The target is a TfoX N-terminal domain-containing protein from Rhodospirillales.

Target sequence: MLPSSFVGHVLDLLRPLGGVSARRMFGGYGLYKDGLMFALIAEDILYFKADTATEPSFRSAGMHPFTYRRRGRRTPVVMSYWEASPELFDDAEAMARWAARALDAAGRARKSGPTRPKPAPQNF

Starting binder sequence: MEELDEEDEEALEFLEEFSQTNPAYKQILKDNPEDFRIIFEIYRRLKDEGDSDPVYDQIGRELKRDYGLTTSEAFAFLVLAMEFYEMVYGSQ

Backbone model:
């Protein structure tokens, strides 16, 4: 199997989107299409990018966000990536639809962020 | 800790604006300012050394060694920093 059997399986399921690639990022992977990271894989769990428009759909489907809690903190930090439920792995069409929603959310996040130019690196 | 130069101060202002539209950053800036600084330093590292797999691996190992982060926490920090890095350079 390729770099991991789980990553390869996810890429196979997402093939209908076209142009999906995985990039290793220490301890996990970022999934990209058209220069947008729209999903994450960590410890064989797939998470899809979400935003305020799509989070209710993830919640209603029983999915949970990727979170971390720093030592000594009461409240975990909630990332904008939500776990794809196990049922999606048996339904390639549903998997592709959720991935497309994640791509749309990633695109909206890029557009709704600050538009001001930042200092360019001197060495690019 | 090295003082921020003008370029880095402008990037920090940009990140504060980005934080108004990114809930995780908003929460981190408010509740976890040390983590906010660490994530900004990762961004600076990506800017200076490039966004390559070896650089990510080295940063991840350093995060665990120097700050005691779990692998999952280090991955989260890298994701956040990479999102900001791509915001800065994807808009150029």
């Amino acid at each position: 199997m390729l770099p991991s059997s789980f990553v390869g399986h996810v890429l196979d399921l997402l093939r209908p989107l076209g142009g999906v690639s995985a990039r290793r990022m220490f301890g996990g992977y970022g999934l990209y299409k058209d220069g947008l990271m729209f999903a994450l894989i960590a410890e064989d769990i797939l998470y899809f990018k979400a935003d305020t428009a799509t989070e209710p759909s993830f919640r209603s489907a029983g999915m949970h966000p990727f979170t971390y809690r720093r030592r000594g903190r009461r409240t975990p930090v909630v990332m904008s990536y939500w776990e794809a439920s196990p049922e999606l792995f048996d339904d390639a069409e549903a998997m592709a639809r959720w991935a497309a929603r994640a791509l749309d959310a990633a695109g909206r996040a890029r557009k709704s962020g600050p538009t001001r130019p930042k200092p360019a690196p001197q060495n690019f | 800790m090295e003082e921020l130069d003008e370029e880095d101060e402008e990037a920090l202002e940009f990140l504060e604006e980005f934080s108004q539209t990114n809930p995780a950053y908003k929460q981190i800036l408010k509740d976890n300012p040390e983590d906010f600084r660490i994530i900004f330093e990762i961004y600076r590292r990506l800017k200076d050394e490039g966004d390559s797999d070896p650089v990510y691996d080295q940063i991840g190992r350093e995060l665990k060694r120097d700050y005691g982060l779990t692998t999952s926490e280090a991955f989260a920090f890298l994701v956040l920093a990479m999102e900001f890095y791509e915001m800065v350079y994807g808009s150029q």

All structures and binding effects described here are computed predictions, and none is an experimental measurement.

## Mutant 1: E17->V, D51->E, V79->I, Q92->E

Model output for E17->V, D51->E, V79->I and Q92->E together indicates essentially unaltered binding to the target. In binder helix 5, V79 lies against target L40, M79 and Y81, and the larger isoleucine also reaches target M25 and M37. Binder E51 retains the salt bridge to target R23 but loses the backbone hydrogen bond. In helix 1, V17 gives up target P114, while the terminal E92 meets target P117. These gains and losses may cancel, and the starting design remains the parent sequence.

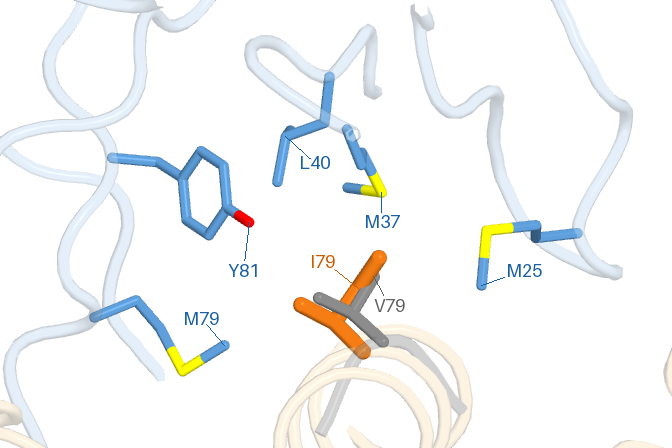
Binder V79->I beside target M25, M37, L40, M79 and Y81, with the old side chain in gray, the new one in orange and target residues in blue. Here and below, any dashes link polar atoms that lie close in one sampled model; only those that persist from model to model count as bonds in the text.

## Mutant 2: E10->R

Against the target, the E10->R form is predicted to perform on a par with the parent sequence. The helix 1 glutamate only grazes target K118, whereas the longer arginine rests against target P117. Binder E17 and F18 meanwhile lose target P114. The charge reversal appears to rearrange contacts without net benefit and is not retained.

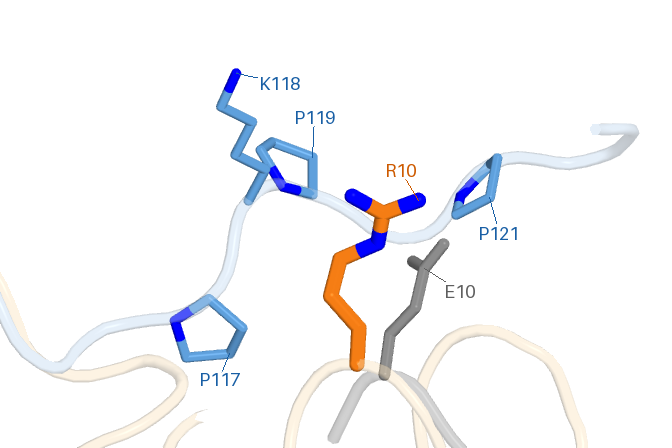
Binder E10->R near target P117, K118, P119 and P121.

## Mutant 3: E13->Q

E13->Q in the binder, when compared with the parent sequence, produces equivalent predicted binding. Neither side chain at this helix 1 position engages the target consistently, which probably explains why removing the charge matters little. The parent sequence stands.

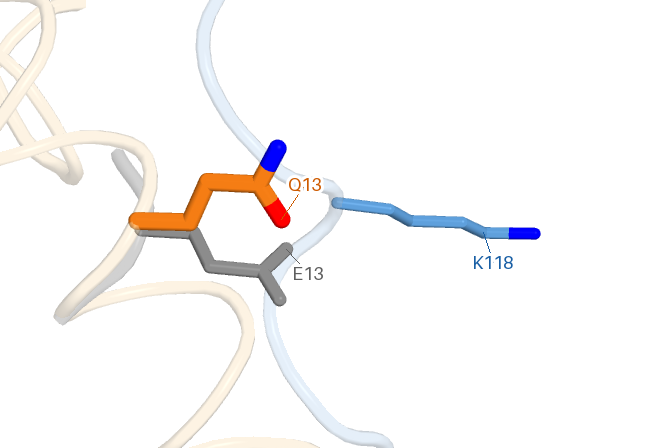
Binder E13->Q with target K118.

## Mutant 4: N32->Q

When N32->Q is put into the binder, predicted affinity for the target holds. This loop residue lies against target R73 and hydrogen-bonds to it. Glutamine offers the same amide on a longer side chain and preserves both interactions, so either length seems acceptable. N32 is kept.

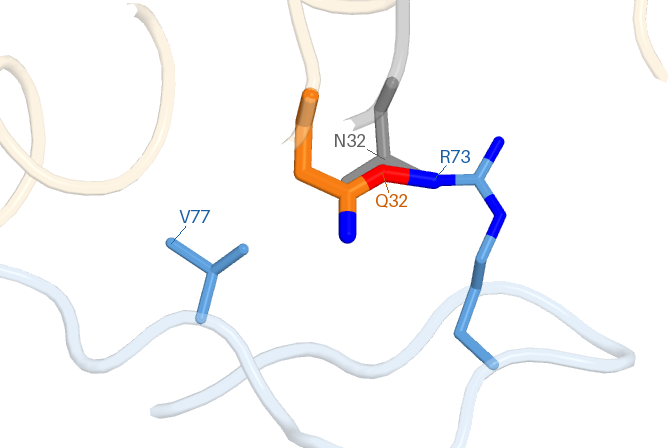
Binder N32->Q beside target R73 and V77.

## Mutant 5: D51->L

Against the parent sequence, D51->L is predicted to leave binding about unchanged. The loop aspartate forms a salt bridge and a backbone hydrogen bond with target R23, which leucine merely brushes. Their loss is tolerated, perhaps because water competes effectively for such polar interactions. The mutation is not carried forward.

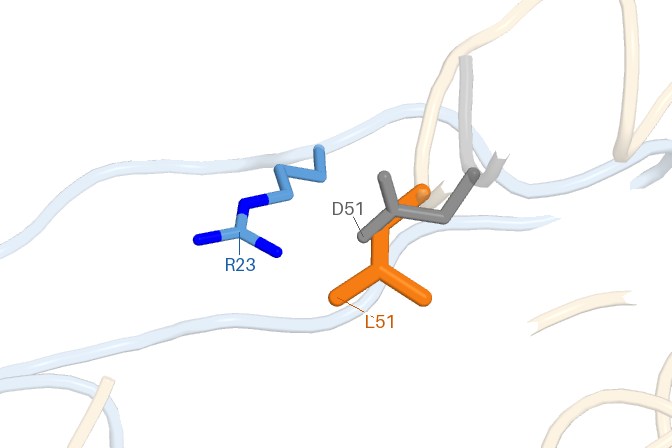
Binder D51->L beside target R23.

## Mutant 6: Y56->F

It seems that Y56->F, when placed in the parent sequence, is favorable to predicted binding. Both rings at this helix 4 position lie against R23 and M25 on a target strand. Elsewhere, binder T71 gains contact with target F26, and binder F14 with target P119. Removing the hydroxyl may suit the nonpolar surface of target M25, although the local contacts do not establish a cause. This mutant becomes the parent sequence.

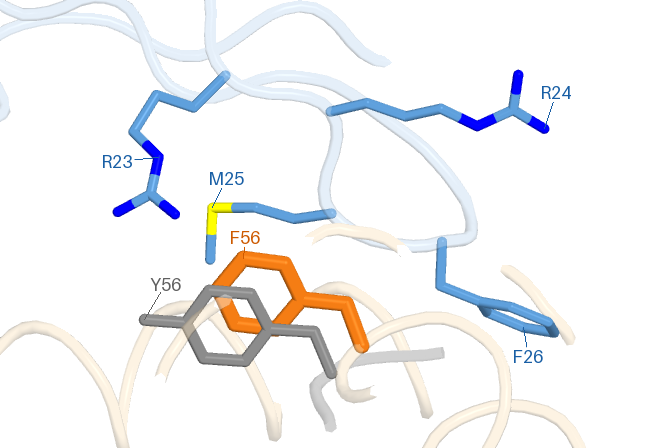
Binder Y56->F beside target R23, R24, M25 and F26.

## Mutant 7: F77->A

Model output for F77->A indicates impaired binding to the target. The helix 5 phenylalanine rests against target loop residue Y68, which alanine is too short to reach. Binder Q27 also loses its nonpolar contact with target V77. Because the mutation is made alone, it supports a role for the ring, plausibly in covering the target tyrosine. F77 is kept.

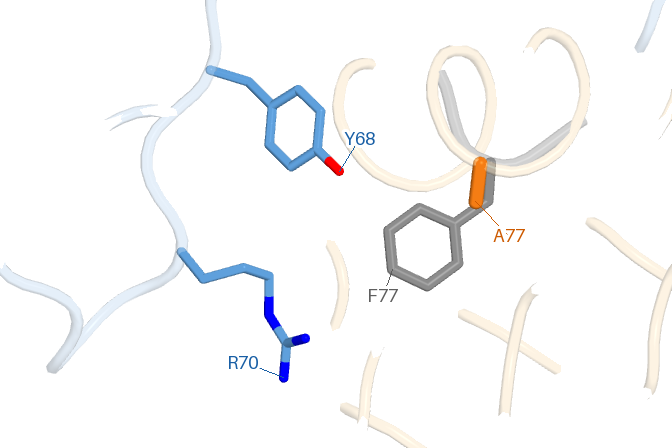
Binder F77->A near target Y68 and R70.

## Mutant 8: A11->R, F75->E, V79->I, E86->Q

Against the target, the form carrying A11->R, F75->E, V79->I and E86->Q is predicted to perform far worse than the parent sequence. Binder F75, in helix 5, occupies a largely nonpolar pocket formed by target M25, G27, G28, Y29, L40, A42 and F66. Glutamate makes only glancing contact there, and a charge is costly to bury.

Binder R11 also loses the alanine's contact with target P119, Q86 loses the hydrogen bond to target Y32, and I79 exchanges target Y81 for M25 and F66. The vacated pocket is the likeliest cause, but no mutation is isolated, and none is adopted.

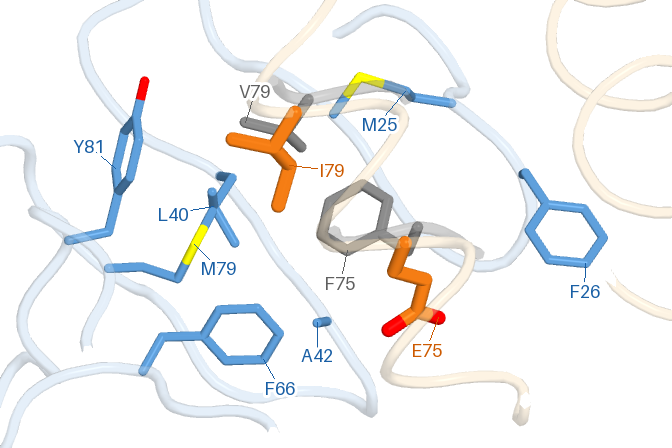
Binder F75->E and V79->I among target M25, F26, L40, A42, F66, M79 and Y81.

## Mutant 9: F75->I, E86->S, Y89->N, Q92->I

The combination of F75->I, E86->S, Y89->N and Q92->I, when compared with the parent sequence, produces looser predicted binding. Isoleucine is nonpolar but retains only target A42 from the pocket, suggesting that the size and flat shape of phenylalanine matter as well. Near the binder's C-terminus, S86 loses target Y32, N89 loses target P121, and I92 finds no lasting partner. These losses may also contribute, and the mutant is set aside.

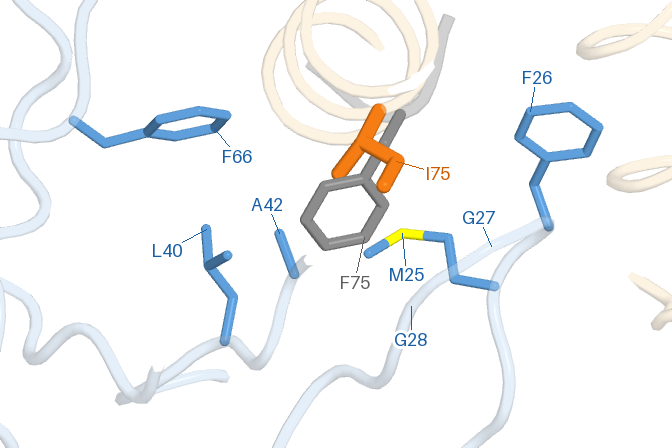
Binder F75->I among target M25, F26, G27, G28, L40, A42 and F66.

## Mutant 10: Q20->K, D51->M, E86->Q, Y89->E

When Q20->K, D51->M, E86->Q and Y89->E are put into the binder, predicted affinity holds. Binder Q86 leaves target Y32 to lie against target L36 and M37, hydrogen-bonding to the M37 backbone. Unlike a carboxylate, its amide can both donate and accept hydrogen bonds. Binder M51 largely releases target R23, E89 loses target P121, and position 20 stays clear of the target. The exchanges may balance, and the parent sequence is unchanged.

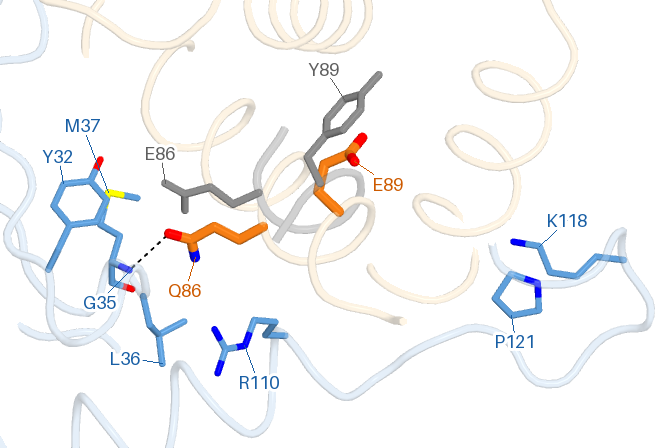
Binder E86->Q and Y89->E near target Y32, L36, M37, R110, K118 and P121.

## Mutant 11: D51->A, D53->E, F56->Y, E86->Q

Against the parent sequence, the set D51->A, D53->E, F56->Y and E86->Q is predicted to leave binding much the same. Binder A51 keeps only the backbone hydrogen bond to target R23. In helix 4, the longer E53 gains a salt bridge and a hydrogen bond with target R24, and Q86 again engages target L36 and M37. The restored Y56 contacts target M25 but not R23. The other mutations may offset this reversion, or the advantage of phenylalanine may depend on context. None is retained.

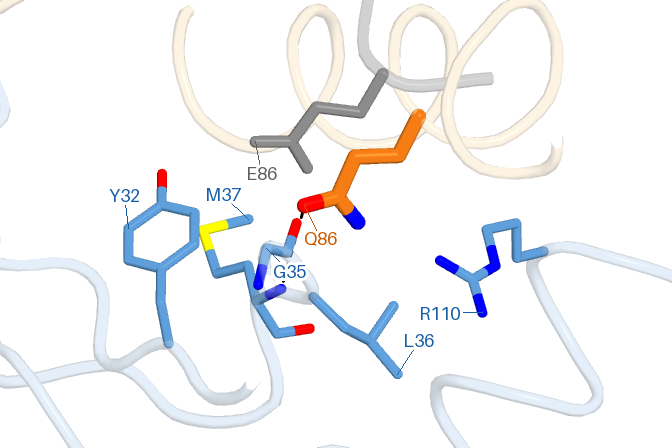
Binder E86->Q beside target Y32, G35, L36, M37 and R110.

## Mutant 12: F14->Y, A24->I, A76->F, F77->M

It seems that F14->Y, A24->I, A76->F and F77->M, when placed together in the parent sequence, are unfavorable to predicted binding. Binder Y14 extends its contacts along the target loop from P114 to P119, I24 in helix 2 meets target M79, and F76 newly reaches target L40 and Y47. Binder M77, however, scarcely meets target Y68, echoing F77->A, and binder N32 loses its hydrogen bond to target R73. Loss of the ring at 77, or displacement by the bulk at 76, could outweigh the added contacts. The parent sequence stands.

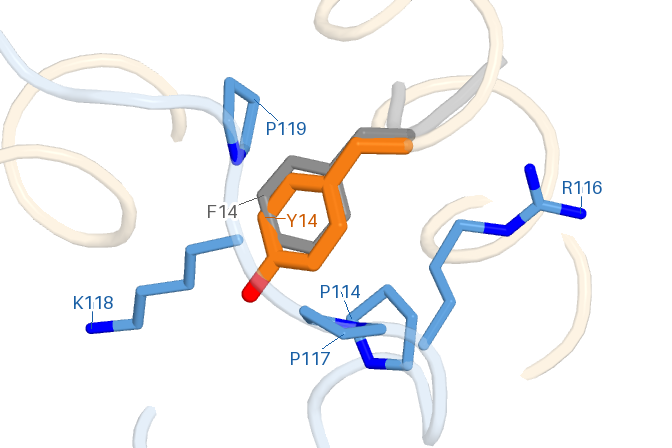
Binder F14->Y beside target P114, R116, P117, K118 and P119.

## Mutant 13: E9->Q

Model output for E9->Q indicates essentially unaltered binding to the target. As at position 13, neither glutamate nor glutamine at this helix 1 site has a persistent target partner, so the charge appears dispensable. The mutation is not adopted.

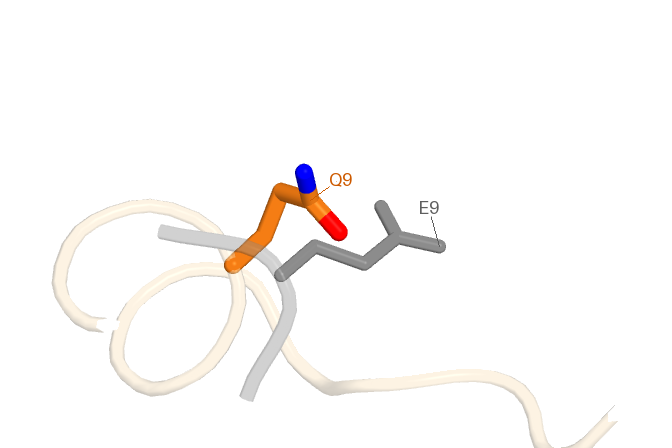
Binder E9->Q, with no target residue close enough to be drawn.

## Mutant 14: T21->R, E73->A, E86->Q, S91->N

Against the target, the form carrying T21->R, E73->A, E86->Q and S91->N is predicted to perform better than the parent sequence. In the binder's terminal loop, S91 hydrogen-bonds through its backbone to target R110. Asparagine instead bonds to the backbones of target R110 and G113 and lies against K111, where a target helix ends and a short amide is well suited to exposed backbone groups.

Binder Q86 again engages target L36 and M37, A73 preserves contact with target Y68, and R21 has no regular partner. Binder F14 and F18 gain target S112. Since E86->Q also appears in mutants without a predicted gain, N91 is a plausible contributor, but it is not tested alone. All four mutations enter the parent sequence.

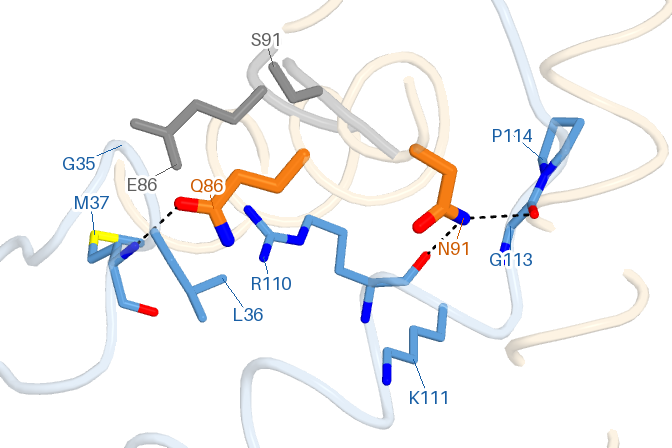
Binder E86->Q and S91->N near target L36, M37, R110, K111 and G113.

## Mutant 15: V79->L, M87->I, Y89->L, N91->Q

The combination of V79->L, M87->I, Y89->L and N91->Q, when compared with the parent sequence, produces looser predicted binding. Binder L79 keeps the valine's partners and adds target M37, while position 87 remains marginal. Binder L89 loses the tyrosine's contacts with target R116 and P119, and Q91 loses the hydrogen bonds to the target backbone, perhaps because its amide sits too far out. A weakened C-terminal attachment is a reasonable, though unisolated, explanation. None of the mutations is kept.

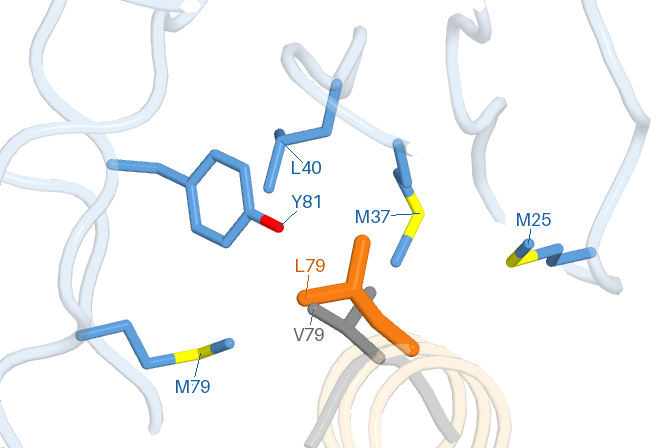
Binder V79->L among target M25, M37, L40, M79 and Y81.

## Mutant 16: F36->K

When F36->K is put into the binder, predicted affinity for the target falls. Neither residue at this helix 3 position engages the target consistently, so direct contacts do not explain the result. Binder F14 and F18 lose target S112, and binder Y25 loses its hydrogen bond to target K49. The phenylalanine may support the binder's own fold in a way that a charged lysine cannot. F36 is kept.

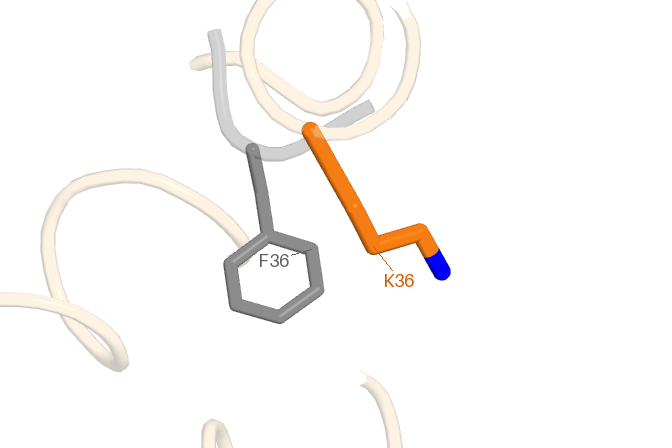
Binder F36->K, with no target residue close enough to be drawn.

## The resulting design and the target's preferences

The best design is mutant 14, which carries T21->R, Y56->F, E73->A, E86->Q and S91->N relative to the start. It is predicted to bind better than the starting design, and its interface is modelled with confidence.

Final binder sequence: MEELDEEDEEALEFLEEFSQRNPAYKQILKDNPEDFRIIFEIYRRLKDEGDSDPVFDQIGRELKRDYGLTTSAAFAFLVLAMEFYQMVYGNQ

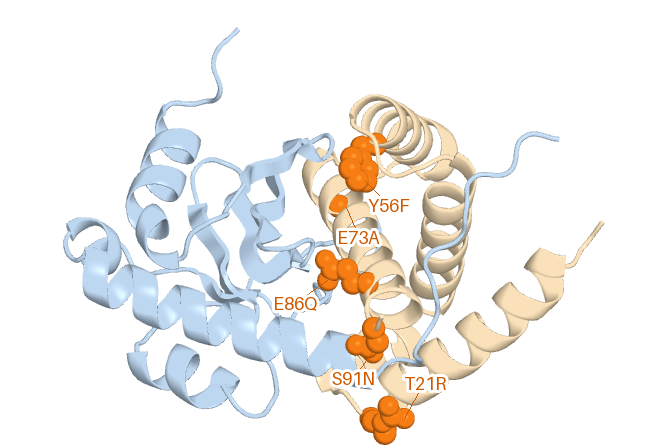
The final complex, with the target in pale blue, the binder in pale orange and the side chains that differ from the start as orange spheres.

The predictions favor an interface built on binder helix 5, with phenylalanine at 75 filling the pocket around target M25, L40 and F66, and another at 77 against target Y68. Alanine at 76 and an aliphatic residue at 79 complete this nonpolar face. Binder E83 pairs with target K49 and Y81, and D35 with target R70 and R73, although neither position is varied.

Around this core, the predictions favor phenylalanine at binder position 56 against target M25. The best design also places glutamine at 86 by target M37, tyrosine at 89 by target R116 and P119, and asparagine at 91 against the target backbone, though their separate contributions are unresolved. Binder positions 9, 10, 13, 32 and 51 tolerate the substitutions tried.

The predictions argue against removing the ring at binder position 77, placing lysine at 36 and, on evidence from combined mutations, using a charged or smaller side chain at 75. Added contacts elsewhere do not reliably compensate for losing the aromatic residues of helix 5.